The target was the sigma-B activity negative regulator from an unclassified Synechococcus, possibly a single domain of it: MIAMASASPSHRESFLVPSQLDGVGEVLARFERLRSAQINDTLWVEGQTALMEGFTNAVRHAHRDLSPPPPIAIELSRSSVELRIQIDDHGPGYDMEEAWRQLDREQASSDYDPLEREAHWGLVLLRQLQRQRGWQITYQRRREQGYRLSISHRIDPLPSQAPSGAGSGG

The starting binder was a nanobody: EVQLVESGGGLVQPGRSLTLSCAASGFSVSTYFMGWYRQAPGKQRELVAAILATITYYADSVKGRFTISRDNAKNSIYLQMNSLRPEDTALYYCAALDPVTREFYWGQGTQVTVSS

Modelled complex:
């Protein structure tokens, strides 16, 4: 019943990217293909930044001790109700919720400077997008090896020009 | 090449307002972490405000008075400074952080003087 209303993504990009920082441009170019009038500029910028941080985190940290590092698998999708980003790495992972709790304690400081926290910027951003902007973010171990970072947000319905019961005369 | 050019500083009376601008080139302000810092004579440089994507941070001393904003079409960030006080007197710097390479970039600064 309700499952049919949330069924299919209307656009999907699925690809492998070499585990190199200079791949961020290709990753963002693929994300651009999901752009839609349903996604306002604020949500779009948040998604771009979350994708960029997730990818660079996979390259810089998850794959740090892998030689040669395997490609990173990325799936980007948009349905009528959701924008979704999925980044699969091959690293040993970490407890993201515990790391977030630690960051919450640090951010309570009155002299907190988010731009000085080099090692944690991606994690700081993801935490605040989750806390303040309605993003759903999980980092879960995969069955084989590695971890999956899942980042998603509801897409608001397109603004109605004239709701049928109000203001339109029709 | 990354460049940051601040403007809008000046001499103002207490209680007045100023808007600082930072025009960026060589990168998109929408994907970098951006901020405003200030340095008063004899003091260390301190964060005033930052914007990471759409998340903003403010120093306690300026909350409620200053607002950071971004205009992606002009590739610029701004600092709206209201209810200025003598202790806001400082050289104000635009800062940009590349979240991929972790490199920091600084402008040359614009002077704000609040005279009593």

All structures and binding changes described here are computational predictions, not experimental observations. Numbering is sequential along each chain rather than by an antibody scheme.

The nanobody sat across several target helices and a loop. Its CDR3 placed V100 among target L21, V24, M52 and T56, while CDR2 set I55 against target Q128, L129, Q132 and R133. From CDR1, F33 touched target E53, L115, W121 and L125. The target's Y112 to L115 loop segment lay against binder residues including Y37, L47, Y57 and F104.

## Mutant 1: V100->A

V100->A in CDR3 gave a predicted loss against the starting design, the first parent sequence. Valine had rested on a largely hydrophobic patch, with its backbone hydrogen-bonded to target R60. Alanine probably filled the patch less well, but the mutant could not be placed reliably.

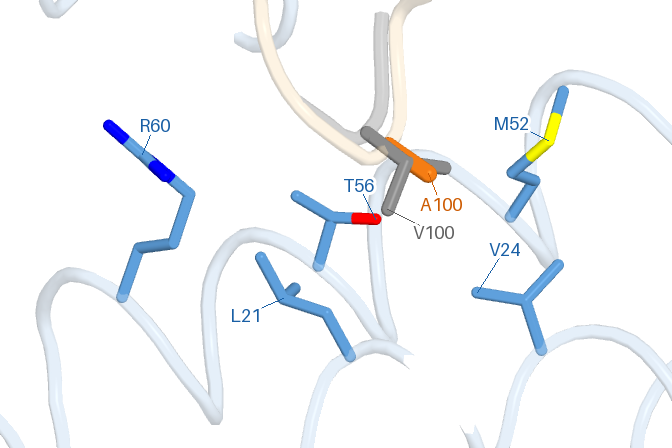
V100->A beside target L21, V24, M52 and T56, with the old side chain gray, the new one orange and target residues blue. Only one of the repeated predictions is pictured each time, with dashes for its possible hydrogen bonds; the text goes by what most predictions agree on, which may be fewer bonds.

## Mutant 2: L97->Y

L97->Y in CDR3 scored below the parent sequence. Leucine had touched target L115 and W121. A larger, more polar ring may have fitted poorly there, though no dependable pose emerged to show it.

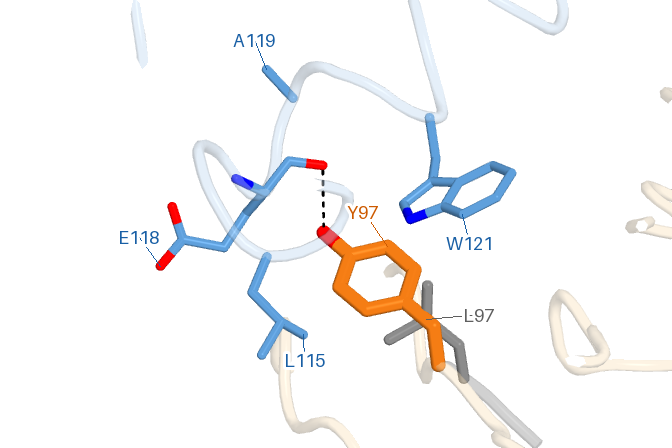
L97->Y near target L115, E118 and W121.

## Mutant 3: L52->V

L52->V in CDR2 was computed to be unfavorable. Leucine had leaned on target P114. The mutant's placement was uncertain, leaving valine's shorter reach as only a possible cause.

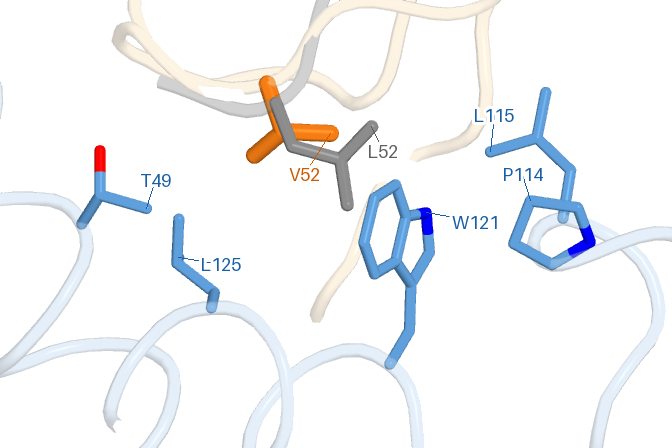
L52->V near target P114, W121 and L125.

## Mutant 4: S30->V, F33->N

The CDR1 pair S30->V and F33->N brought a predicted gain, and both were carried forward. V30 kept serine's contact with target V45, making it a hydrophobic pairing. N33 retained target L115 but gave up E53, W121 and L125. That reduced packing did not explain the gain, and neither mutation was tested alone.

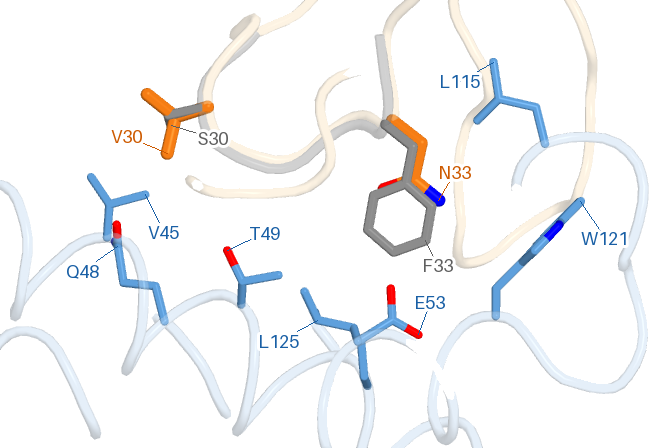
F33->N and S30->V with target V45, E53, L115 and W121.

## Mutant 5: T31->N, I55->L, Y57->I

Combining T31->N in CDR1 with I55->L and Y57->I in CDR2 caused a large predicted loss. N31 met target M52 more fully than threonine had, but L55 lost target Q132 and I57 lost target Y112. Binder V100 also surrendered its contact with target M52 and its hydrogen bond to R60, suggesting a disturbance beyond the mutated sites.

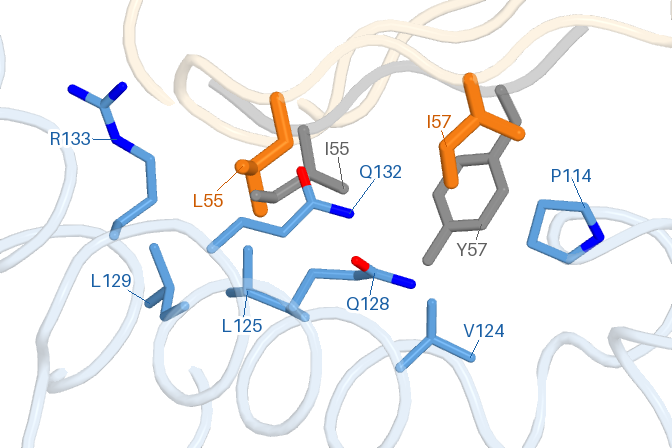
I55->L and Y57->I with target P114, Q128, L129 and Q132.

## Mutant 6: G35->S, V100->I, R102->Y

With G35->S in CDR1 and V100->I and R102->Y in CDR3, the mutant scored far below the parent sequence. Position 35 only grazed target L115 either way. I100 kept the hydrophobic contacts but lost target T56 and the backbone bond to R60. Y102 removed a positive charge near target R60, yet forfeited arginine's contact with target W121 and its hydrogen bond to the E118 backbone. The missing bonds may have contributed.

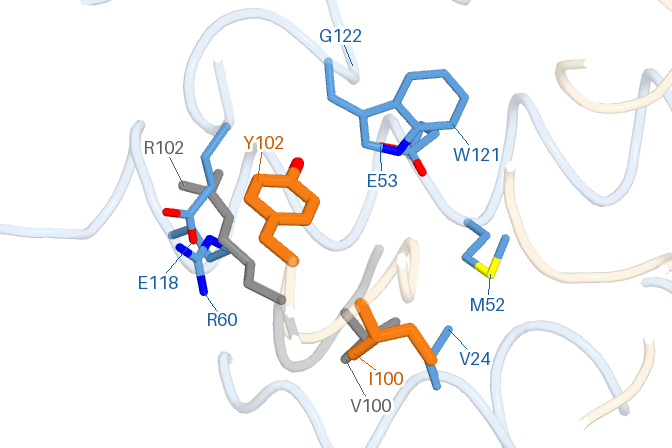
R102->Y and V100->I with target V24, M52, R60 and E118.

## Mutant 7: I55->L, R102->E

Together, I55->L and R102->E were computed to be unfavorable. E102 replaced a like-charge pairing with salt bridges to target R60 and R117, but abandoned target E118 and W121. L55 again missed target Q132. Better charge matching apparently did not cover those losses.

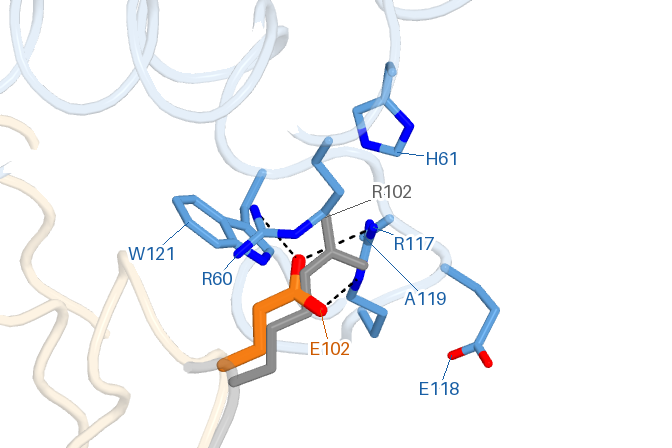
R102->E near target R60, R117, E118 and W121.

## Mutant 8: T31->I, I55->V, P99->K

T31->I, I55->V and the CDR3 mutation P99->K produced a large predicted loss. I31 packed against target M52, and K99 added a salt bridge to target E53 and a backbone hydrogen bond to R60. However, the smaller V55 let go of target L129, Q132 and R133, touching just L125 and Q128. Binder V100 also lost target M52, so diminished packing may have outweighed the polar gains.

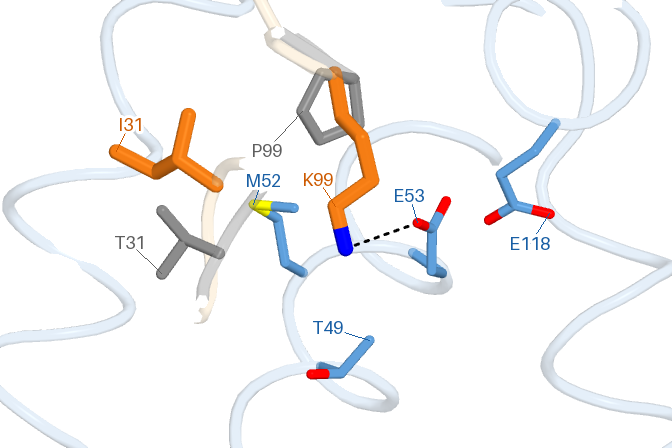
P99->K and T31->I with target T49, M52 and E53.

## Mutant 9: L97->W, P99->F, V100->W

L97->W, P99->F and V100->W were computed to be strongly unfavorable. The original residues had covered target W121 and the patch around M52. Three bulky rings may have overcrowded CDR3, although no trustworthy pose was obtained.

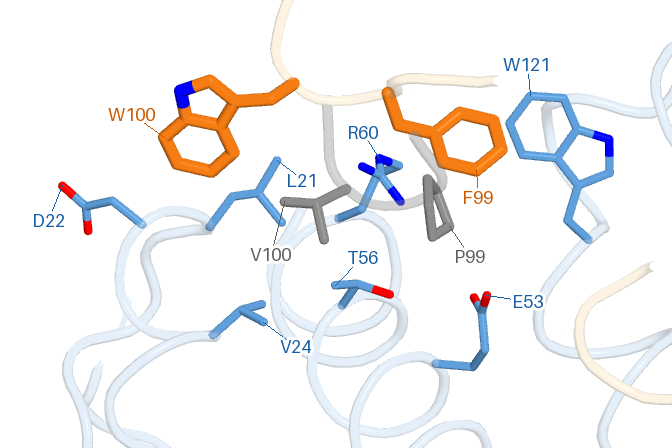
V100->W and P99->F overlaid on the parent sequence's pose, near target L21, V24, R60 and W121.

## Mutant 10: A53->H, I55->T, Y57->V

The CDR2 mutant A53->H, I55->T, Y57->V scored far below the parent sequence. These positions had touched target T49, the helix bearing L129, and Y112 and P114, respectively. Added bulk at 53 or less hydrophobic surface at 55 and 57 could have mattered, but the new contacts remained unresolved.

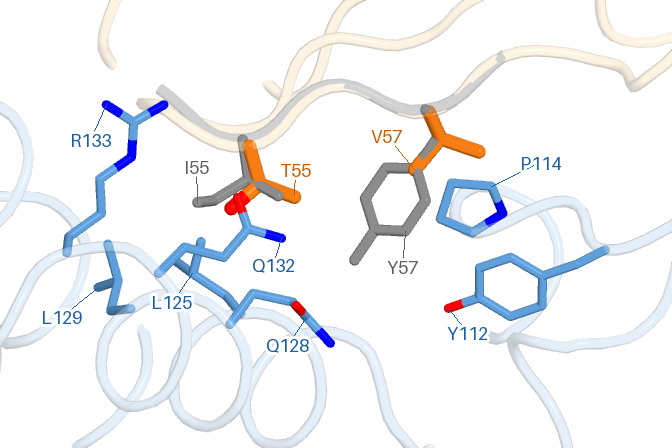
Y57->V and I55->T overlaid on the parent sequence's pose, near target Y112, P114 and L129.

## Mutant 11: I55->F

I55->F alone gave a predicted loss. Phenylalanine touched the same four target residues as isoleucine. Elsewhere, binder L52 gained target L125 while binder R102 lost target W121, an exchange that offered no clear explanation.

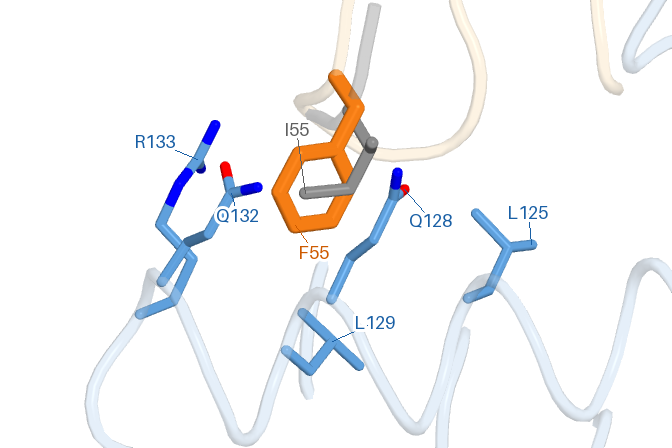
I55->F beside target Q128, L129, Q132 and R133.

## Mutant 12: Y57->R

On its own, Y57->R was computed to be strongly unfavorable. Tyrosine had lain against target Y112 and P114, whereas arginine merely brushed target Q107 and V124. Binder I55 also lost target Q132. Leaving the target loop was a plausible cost.

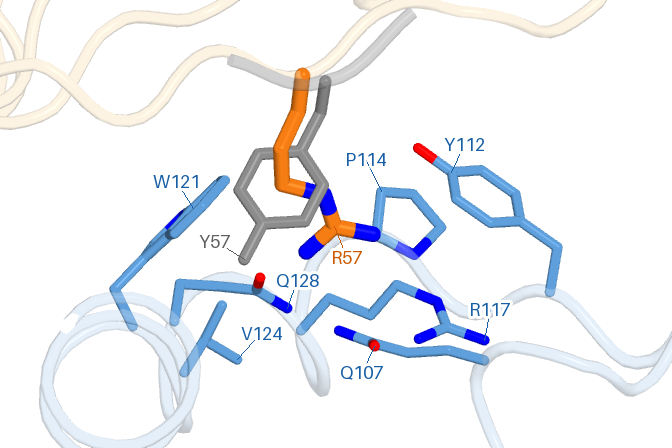
Y57->R with target Q107, Y112, P114 and V124.

## Mutant 13: I55->F, Y57->R, P99->R

The combination of I55->F, Y57->R and P99->R scored above the parent sequence and replaced it. F55 kept the helix contacts, and R57 now packed against and hydrogen-bonded to target Y112. R99 traded proline's contact with target M52 for a salt bridge to E53 and packing against W121 and L125.

Arginine's charged tip and long stem plausibly suited an acidic residue with hydrophobic neighbors. Since the other two mutations had each been unfavorable alone, R99 may have compensated for them or changed their fit, but it was never isolated.

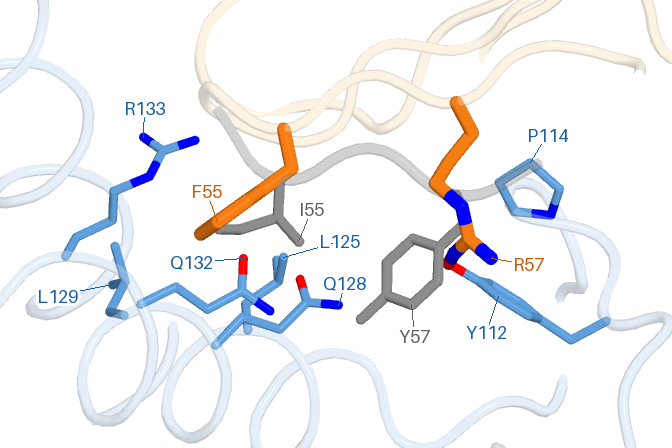
I55->F and Y57->R with target Y112, P114, L129 and R133.

## Mutant 14: R99->K, V100->T

R99->K with V100->T led to a large predicted loss. Lysine preserved the salt bridge to target E53 while exchanging L125 for M52. T100 touched only target V24, losing L21 and M52, and the backbone bond to target R60 moved to K99. A hydroxyl probably suited the hydrophobic patch poorly, though either mutation could have contributed.

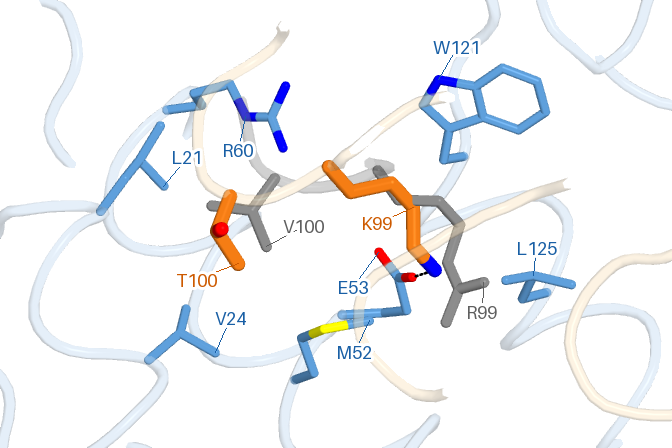
R99->K and V100->T with target L21, V24, M52 and E53.

## Mutant 15: N33->F, L97->R

N33->F plus L97->R scored below the parent sequence. The restored phenylalanine reached target W121 and L125 but lacked the hydrogen bond that asparagine had by now formed with the target P114 backbone. R97 exchanged packing against target L115 and R117 for W121 and bonds to the L115 and E116 backbones. Binder R99 lost target W121 and L125, suggesting competition for that surface.

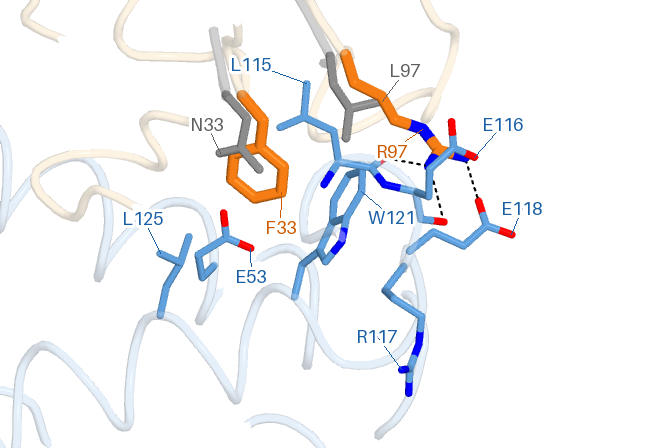
L97->R and N33->F with target L115, E116, W121 and L125.

## Mutant 16: T31->L

T31->L was computed to be favorable and entered the parent sequence. Leucine kept target M52 and also reached L28, probably extending the hydrophobic packing of CDR1. Asparagine and isoleucine, tried earlier in combinations, had reached only M52.

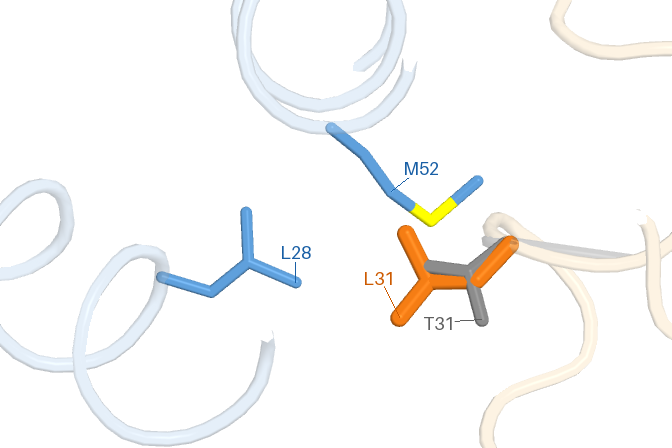
T31->L beside target L28 and M52.

## Mutant 17: N33->M, V100->F

Pairing N33->M with V100->F gave a large predicted loss. M33 touched target P114, L115 and W121 but lost the hydrogen bond to the P114 backbone. F100 retained valine's contacts, while binder L31, L52 and T54 lost target M52, P114 and V45, respectively. The added bulk may have shifted the other loops.

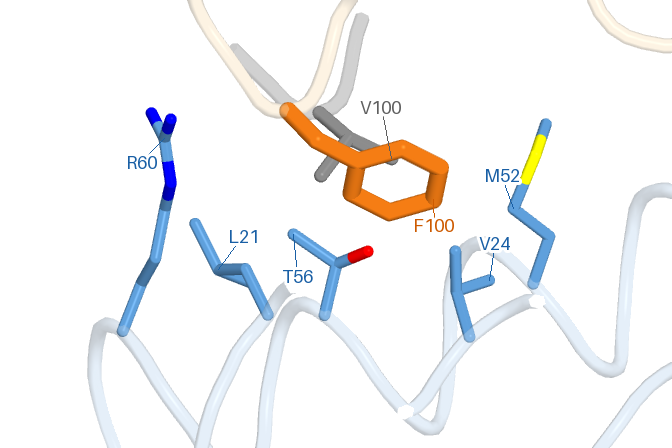
V100->F near target L21, V24, M52 and R60.

## Mutant 18: L52->Y, A53->S, R102->E

L52->Y, A53->S and R102->E yielded a predicted gain, and all were kept. Y52 preserved leucine's contacts with target P114, W121 and L125 and added a hydrogen bond to Q128. S53 stayed against target T49 and hydrogen-bonded to it. E102 gave up a salt bridge to target E118 but removed the like charge beside R60 and made a backbone hydrogen bond to R117. Adding polar bonds while retaining most packing probably helped, though the individual contributions were not separated.

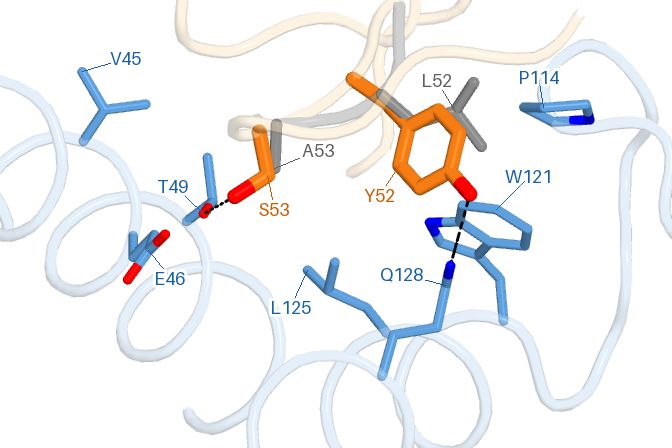
L52->Y and A53->S with target T49, P114, W121 and Q128.

## The resulting design

Mutant 18 was the best overall, with a large predicted gain over the start: EVQLVESGGGLVQPGRSLTLSCAASGFSVVLYNMGWYRQAPGKQRELVAAIYSTFTRYADSVKGRFTISRDNAKNSIYLQMNSLRPEDTALYYCAALDRVTEEFYWGQGTQVTVSS

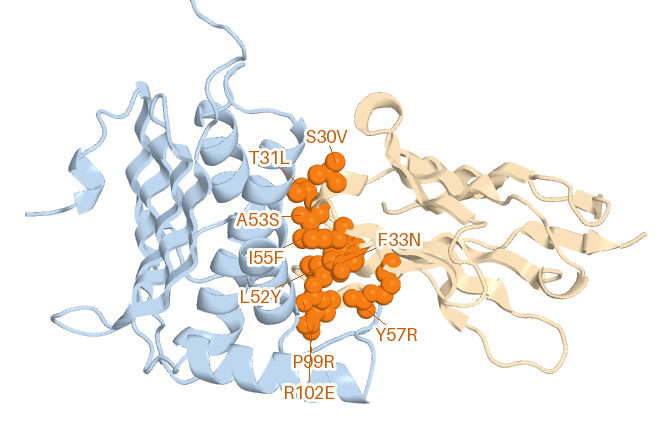
The whole final complex, with the target pale blue, the binder pale orange and side chains that differ from the start as orange spheres.

The predictions favored medium-sized aliphatic side chains around target M52: leucine at binder position 31, reaching target L28, and valine at 100, covering target L21 and V24 with its backbone bonded to R60. Along the target's Y112 to L115 loop, they favored hydrogen bonds from binder N33, Y37 and R57, supported by packing from L97 and F104. In CDR2, the preferred combination set aromatic Y52 and F55 against the helix bearing target Q128, with the small hydroxyl residues S53 and T54 bonded to target T49 and E46.

Complementary charges, binder R99 by target E53 and binder E102 by target R60, were favored within combinations, but a new salt bridge did not guarantee a gain. F55 and R57 likewise needed their accompanying mutations. The predictions argued against shrinking binder positions 52 or 100 and against tyrosine at 97. Less certainly, because the evidence came from combined mutations, they discouraged small side chains at 55, hydrophobic replacements for N33 and extra aromatic bulk in CDR3.